Substitutions in a nanobody directed at a transglycosylase SLT domain protein

The target was a transglycosylase SLT domain-containing protein from the Patescibacteria group, and the sequence used may represent only one of its domains. The site was largely helical, presenting aromatic, aliphatic and charged side chains beside a few loop residues. The binder was a nanobody (VHH) of 118 residues.

Target sequence: MVARTAPQLTPPAELSVSPEEVPQPVPARQRTPVDTEAIVRAYFADIPVMIDIAYCESRFTHYLPSGSALRGHIVPTDIGVMQINEYYHGDAARRLGLDLHTLEDNLAYARYLYTRQGTQPWYPSEHCWRRTLAAGS

Starting nanobody: QVQLVQSGGGLVQAGGSLRLSCAASVRHLGRFVTGWYRQAPGKQRELVADILPDGSTNYADSGKGRFTISRDNAKNTVYLQMNRLKPEDTAVYYCHAYDLYDPELDAWGQGTQVTVSS

Backbone model:
Amino acid sequence: MVARTAPQLTPPAELSVSPEEVPQPVPARQRTPVDTEAIVRAYFADIPVMIDIAYCESRFTHYLPSGSALRGHIVPTDIGVMQINEYYHGDAARRLGLDLHTLEDNLAYARYLYTRQGTQPWYPSEHCWRRTLAAGS
Amino acid sequence: QVQLVQSGGGLVQAGGSLRLSCAASVRHLGRFVTGWYRQAPGKQRELVADILPDGSTNYADSGKGRFTISRDNAKNTVYLQMNRLKPEDTAVYYCHAYDLYDPELDAWGQGTQVTVSS
């Protein structure tokens, strides 16, 4: 009745159309853009001052174009979007299973610090994020 | 949803001991950062001790050497053993448990009064 030729997709031949121009693939190791601001805002929706701190410390920057985490220019051991000092905090981060050089874990460690000490770890930038709070966010 | 139910506490003479308990409704309390906080009248709530998922512990100076935090994962319960109590330890004690990755998994116990008489 129905022929054995199913109305099957001709998978590779048609989907591999236009192979002469591989439009995409710059090298696979090029970074995919990360919307750090959106991630920070979602993660700290319950603690709005931490969003202001992230802006003040890094302007919502975690990864450089190279893929490495941001370092502080005055204090190079300050790492990432929340500028957490890995010299002072590296051991505690490791005990929590956190890598300060990844965005997700930088934020998680910042939450750990906030839970214990409030905003005190970021006092050097208080003039930036405290004024933002006073302006009514 | 995490629920924490505290027990223990009460009145004790200076030099005495108490053990506080905090039982959790979650199956895997060991994935949480869990801690004890206290608040005396007119003071801010302060950390007393916490225990991390890997079992390591941290203590505030005020109780270091006298207080021990521990976790029983089979019972999903965290304890605070308080020895050599002083009148300055008088406060309401709260347990707190939270997940580092999911901010909605965050809860406080109801509080228990500890009163240390001289």

Both chains were numbered sequentially, without an antibody numbering scheme. Every structure and outcome described here was computed, and none was measured in an assay.

In the starting model, the nanobody's V33 in CDR1 lay against target Y112, and L52 in CDR2 against target L96 and Y112. Target R116 met framework residue L47 and formed a salt bridge with D50 of CDR2. From CDR3, Y98 rested on target T115 and Y101 hydrogen-bonded to target D105, while L100 made a backbone hydrogen bond to target Y43 and nestled among L96, A108 and Y112. Each mutant was built on, and compared with, the best design so far, called the template. Substitutions always refer to the nanobody.

The prediction for G30->S/Y98->F was a gain in binding. Position 30 in CDR1 made no lasting contact before or after. At position 98, tyrosine had rested on target T115, whereas phenylalanine lay against R111 and Y112, and the nanobody's D50 gained a hydrogen bond to Y112. Removing the hydroxyl may have let the ring settle differently, although the substitutions were not tested separately. This mutant became the template.

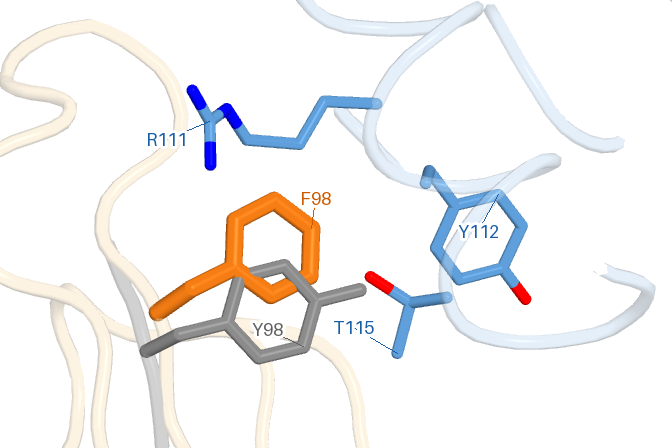
Y98->F beside target R111, Y112 and T115, with the old side chain in gray, the new one in orange and target residues in blue. Here and below, any dashes link polar atoms that lie close in one sampled model; only those that persist from model to model count as bonds in the text.

After Y101->R, the nanobody was expected to lose affinity relative to the template. The tyrosine had lain along target E104 and D105 and hydrogen-bonded to D105. Arginine formed a salt bridge with D105 but gave up the ring's packing, and the nanobody's L52 lost touch with target R95. On this template the new charge pair apparently did not repay those losses.

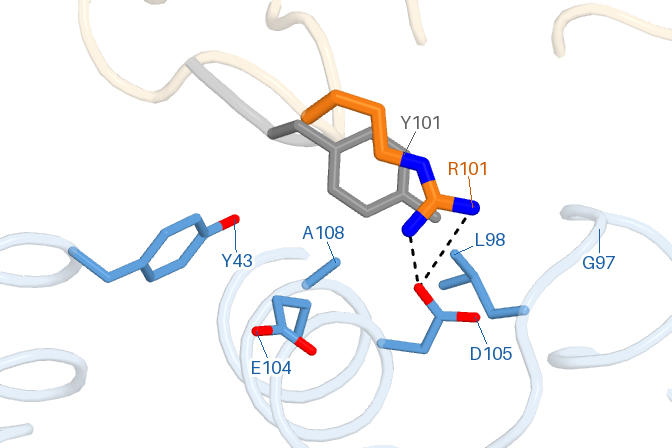
Y101->R near target G97, L98, E104 and D105.

After L100->A/P103->N, predicted affinity was much lower. In the template, L100 contacted target L98 and A108 and hydrogen-bonded through its backbone to Y43, while P103, also in CDR3, leaned on Y43. The mutant could not be placed reliably on the target. Alanine removes most of a hydrophobic side chain and asparagine frees a backbone that proline restrains, so either could have been responsible.

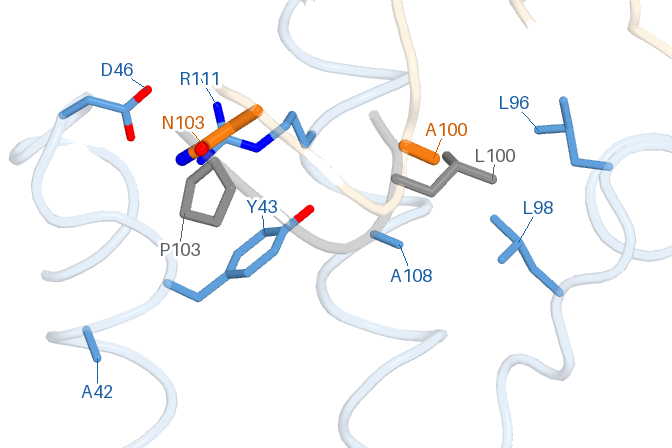
L100->A/P103->N with target Y43, L96, L98 and A108.

Y101->R/P103->G seemed, in the model, to diminish affinity sharply. R101 again traded the tyrosine's contacts for a salt bridge with target D105. Glycine only grazed target Y43, D46 and R111, where proline had sat firmly on Y43. Because Y101->R alone had cost less on the same template, the extra loss pointed to the glycine, which offers no side chain and makes a loop more flexible.

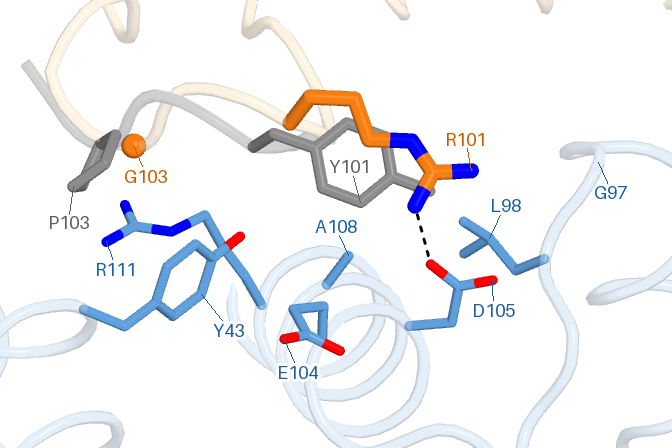
Y101->R/P103->G near target Y43, D105 and R111.

For L52->P/H96->Y, the forecast was far worse binding. L52 had covered target R95, L96 and Y112, and H96 in CDR3 had touched T115. No dependable model of the mutant complex emerged. Proline has less reach than leucine and tyrosine needs more room than histidine, but their effects could not be separated.

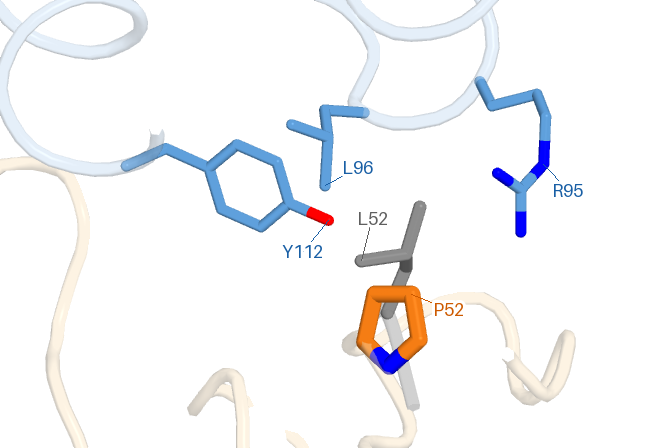
L52->P beside target R95, L96 and Y112.

Judged against the template, D102->V conferred weaker predicted binding. Neither aspartate nor valine at this CDR3 position held a persistent contact with the target, yet the nanobody shifted on the site. Direct contacts did not explain the loss, though a change in loop shape was one possibility.

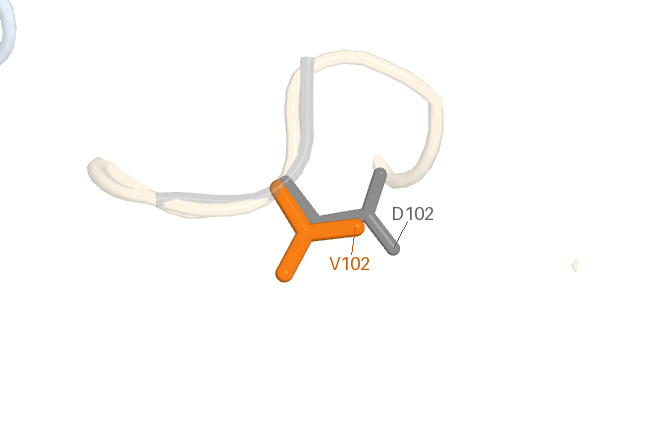
D102->V, with no target residue close enough to be drawn.

The computed result for H28->D/F98->V was a gain. Position 28 in CDR1 stayed out of steady contact. Phenylalanine at 98 had lain against target R111 and Y112, while valine merely brushed R111. The nanobody's L100 now contacted R111 and Y112 in place of target L98, framework W108 reached target T115, and L47 left R116. The smaller residue may have made room for L100, although a contribution from D28 could not be excluded. Both substitutions were carried into the new template.

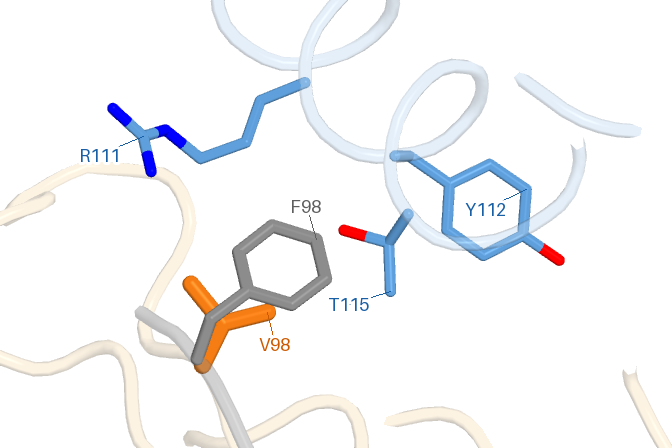
F98->V beside target R111, Y112 and T115.

After L100->Y, the model indicated a large loss of affinity. The leucine had been enclosed by target L96, A108, R111 and Y112, with its backbone bonded to Y43, and the mutant had no trustworthy placement. This single substitution suggested that the space suited a branched aliphatic side chain and could not accept a long, rigid ring with a polar tip.

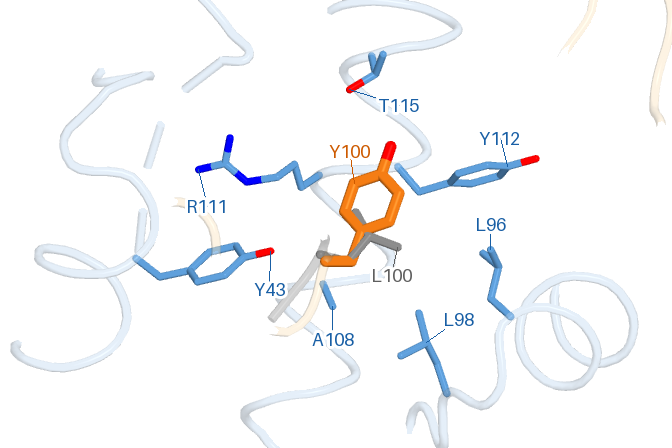
L100->Y among target Y43, L96, A108, R111 and Y112.

After S30->G/V98->Y, which restored two starting residues, predicted affinity was lower. Position 30 again made no lasting contact. Tyrosine lay against target R111 and T115, touching more than valine had. The nanobody's Y37 exchanged packing on T115 for a hydrogen bond to its backbone, D54 reached target R95, and L100 regained target L98. However, D50 lost its hydrogen bond to Y112 and L52 left R95. The larger side chain may have disturbed its neighbors, but the glycine could also have mattered.

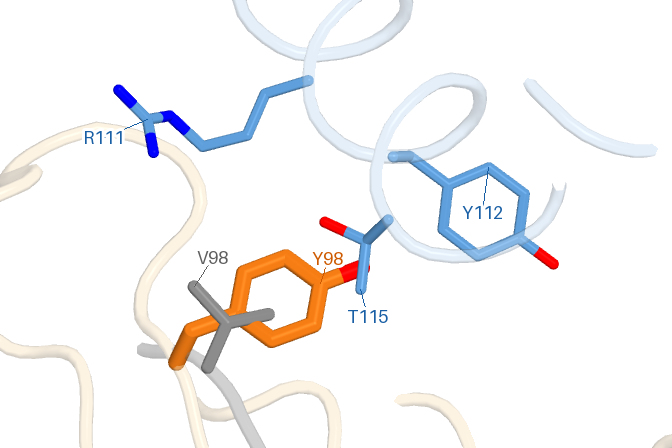
V98->Y beside target R111, Y112 and T115.

D50->W/L100->M appeared to weaken modelled binding greatly, and the complex could not be predicted with confidence. D50 had supplied a hydrogen bond to target Y112 and a salt bridge to R116, and tryptophan is bulky and uncharged. Methionine kept position 100 hydrophobic but lacked the branched shape that had fitted among target L96, A108, R111 and Y112. Neither substitution could be blamed alone.

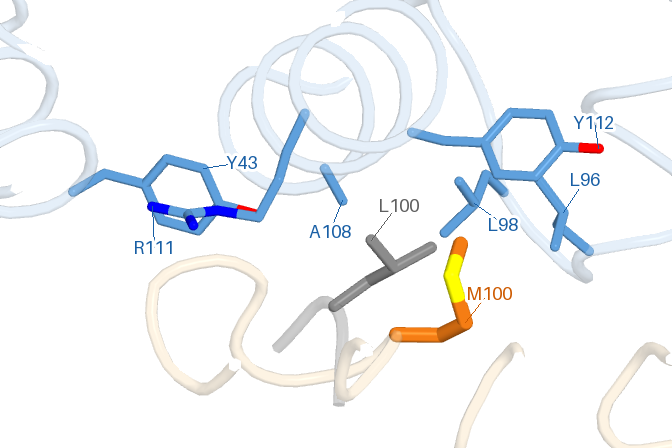
L100->M, with the mutant laid onto the earlier design's pose, among target L96, A108, R111 and Y112.

For L52->P/P103->Q, the forecast was worse binding. Proline at 52 kept target L96 but lost R95 and Y112. Glutamine at 103 stayed on target Y43 and hydrogen-bonded to the backbone of A42, but gave up proline's contact with R111. The nanobody's L47 returned to target R116, while the D50 salt bridge to R116 and a hydrogen bond from N58 to target R95 disappeared. The gains evidently did not offset the loosening of CDR2.

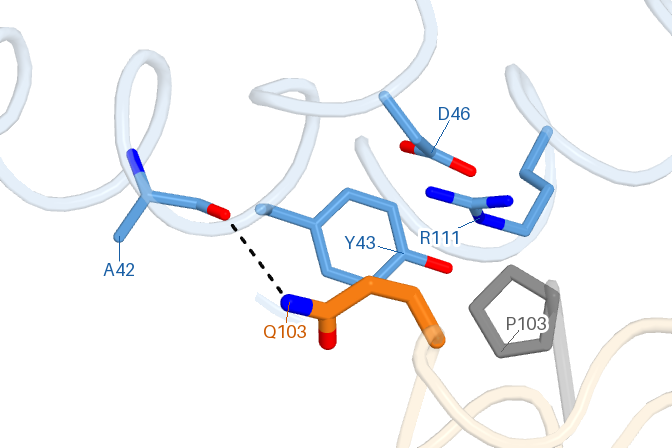
P103->Q near target A42, Y43, D46 and R111.

Compared with the template, P103->K conferred diminished predicted binding. Lysine retained the contact with target Y43 but not with R111. With no accompanying substitution, this showed that the model preferred proline here to lysine, plausibly because its compact ring both touched these residues and stiffened the loop.

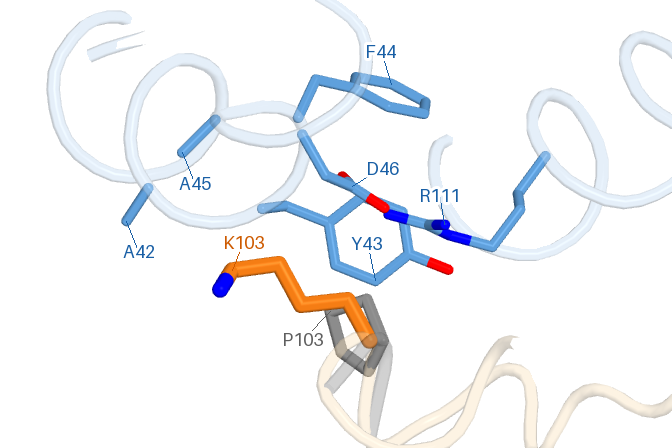
P103->K near target Y43, D46 and R111.

The prediction for D50->F/P103->T was a large loss. The nanobody adopted a different pose, with F50 against target R71, P76 and T77, and T103 against V75. The bonds from D50 to target Y112 and R116 were gone, as were the contacts of P103 with Y43 and R111. The new contacts probably reflected a poorer alternative placement once the original site no longer fitted.

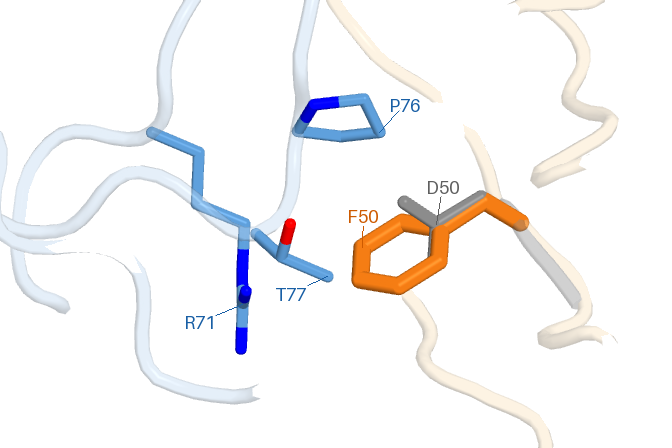
D50->F, with the old binder laid onto the new pose, beside target R71, P76 and T77.

After D106->W, the nanobody was expected to bind far more weakly, and no reliable pose was found. D106 in CDR3 had formed a salt bridge with target R111 while lying near the like-charged D46. Tryptophan removed that possible repulsion, but it also removed the salt bridge and added bulk, which together seemed to cost much more.

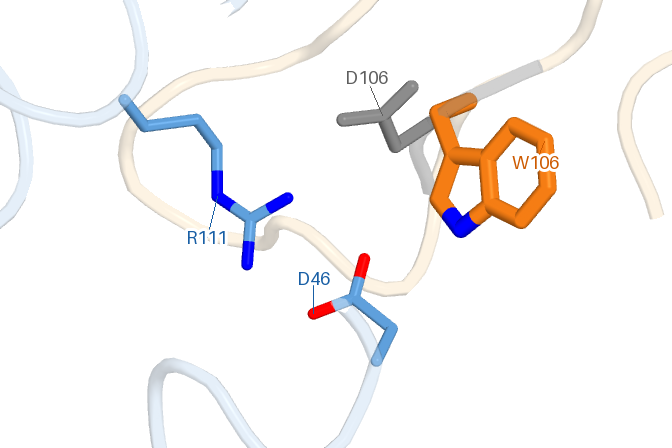
D106->W beside target D46 and R111.

After Y101->R, now made on the template carrying D28 and V98, predicted affinity was higher. Tyrosine had contacted target L98, E104 and D105 and hydrogen-bonded to D105. Arginine formed the salt bridge with D105 as before, but this time also hydrogen-bonded to the backbone of target G97. That added bond may explain why a previously unfavorable substitution now helped, and it illustrated how an outcome can depend on the surrounding sequence. This mutant became the template.

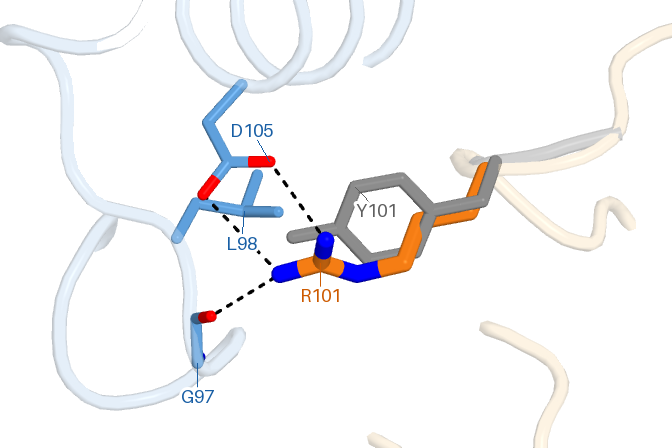
Y101->R, with the old binder laid onto the new pose, beside target G97, L98 and D105.

D99->N/L100->I seemed to reduce computed affinity severely. Position 99 in CDR3 had no steady contact in either form. Isoleucine touched target L96 and L98, losing leucine's contacts with A108, R111 and Y112 and the backbone bond to Y43. The pose shifted, N58 lost its bond to target R95, and D106 moved away from target D46. Branching nearer the backbone may have spoiled the fit, although N99 could also have altered the loop.

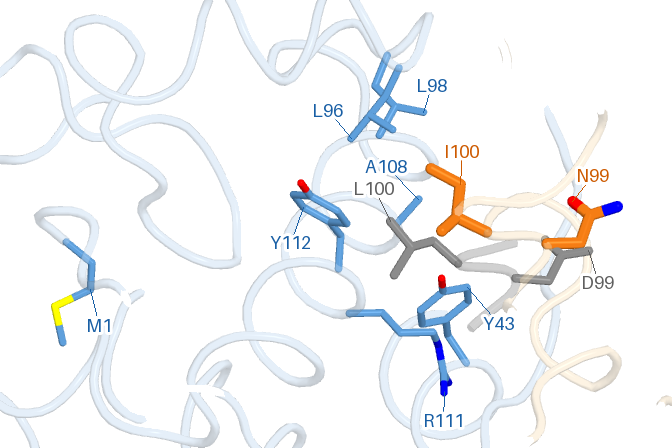
D99->N/L100->I near target Y43, L96, L98, A108, R111 and Y112.

The best design overall carried H28->D/G30->S/Y98->V/Y101->R. It was predicted to bind far better than the starting nanobody, and its interface was modelled with confidence.

Final nanobody: QVQLVQSGGGLVQAGGSLRLSCAASVRDLSRFVTGWYRQAPGKQRELVADILPDGSTNYADSGKGRFTISRDNAKNTVYLQMNRLKPEDTAVYYCHAVDLRDPELDAWGQGTQVTVSS

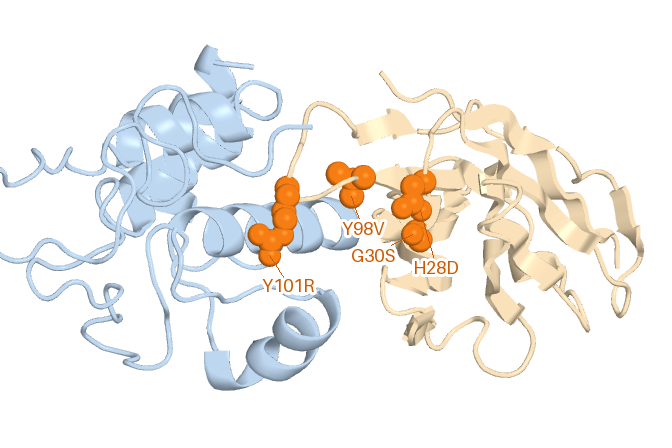
The final complex, with the target in pale blue, the nanobody in pale orange and the side chains that differ from the start as orange spheres.

Taken together, the predictions favored leucine at nanobody position 100, seated among target L96, A108, R111 and Y112 with its backbone bonded to Y43. Around it they favored proline at 103 against Y43 and R111, leucine at 52 over R95, L96 and Y112, and aspartates at 50 and 106 paired with target R116 and R111. Arginine at 101 was preferred when it could reach both target D105 and the G97 backbone. A small residue at 98 accompanied the best designs, as did D28 and S30, though none of these was tested alone. The nanobody's V33 on target Y112, its Y37, H96 and W108 around T115, and hydrogen bonds from S56 and N58 to R95 completed the interface. The predictions argued against aromatic residues at 50, 100 or 106, against replacing L100 or P103 or putting proline at 52, and against assuming that a loop residue such as D102 can be changed freely because it does not touch the target.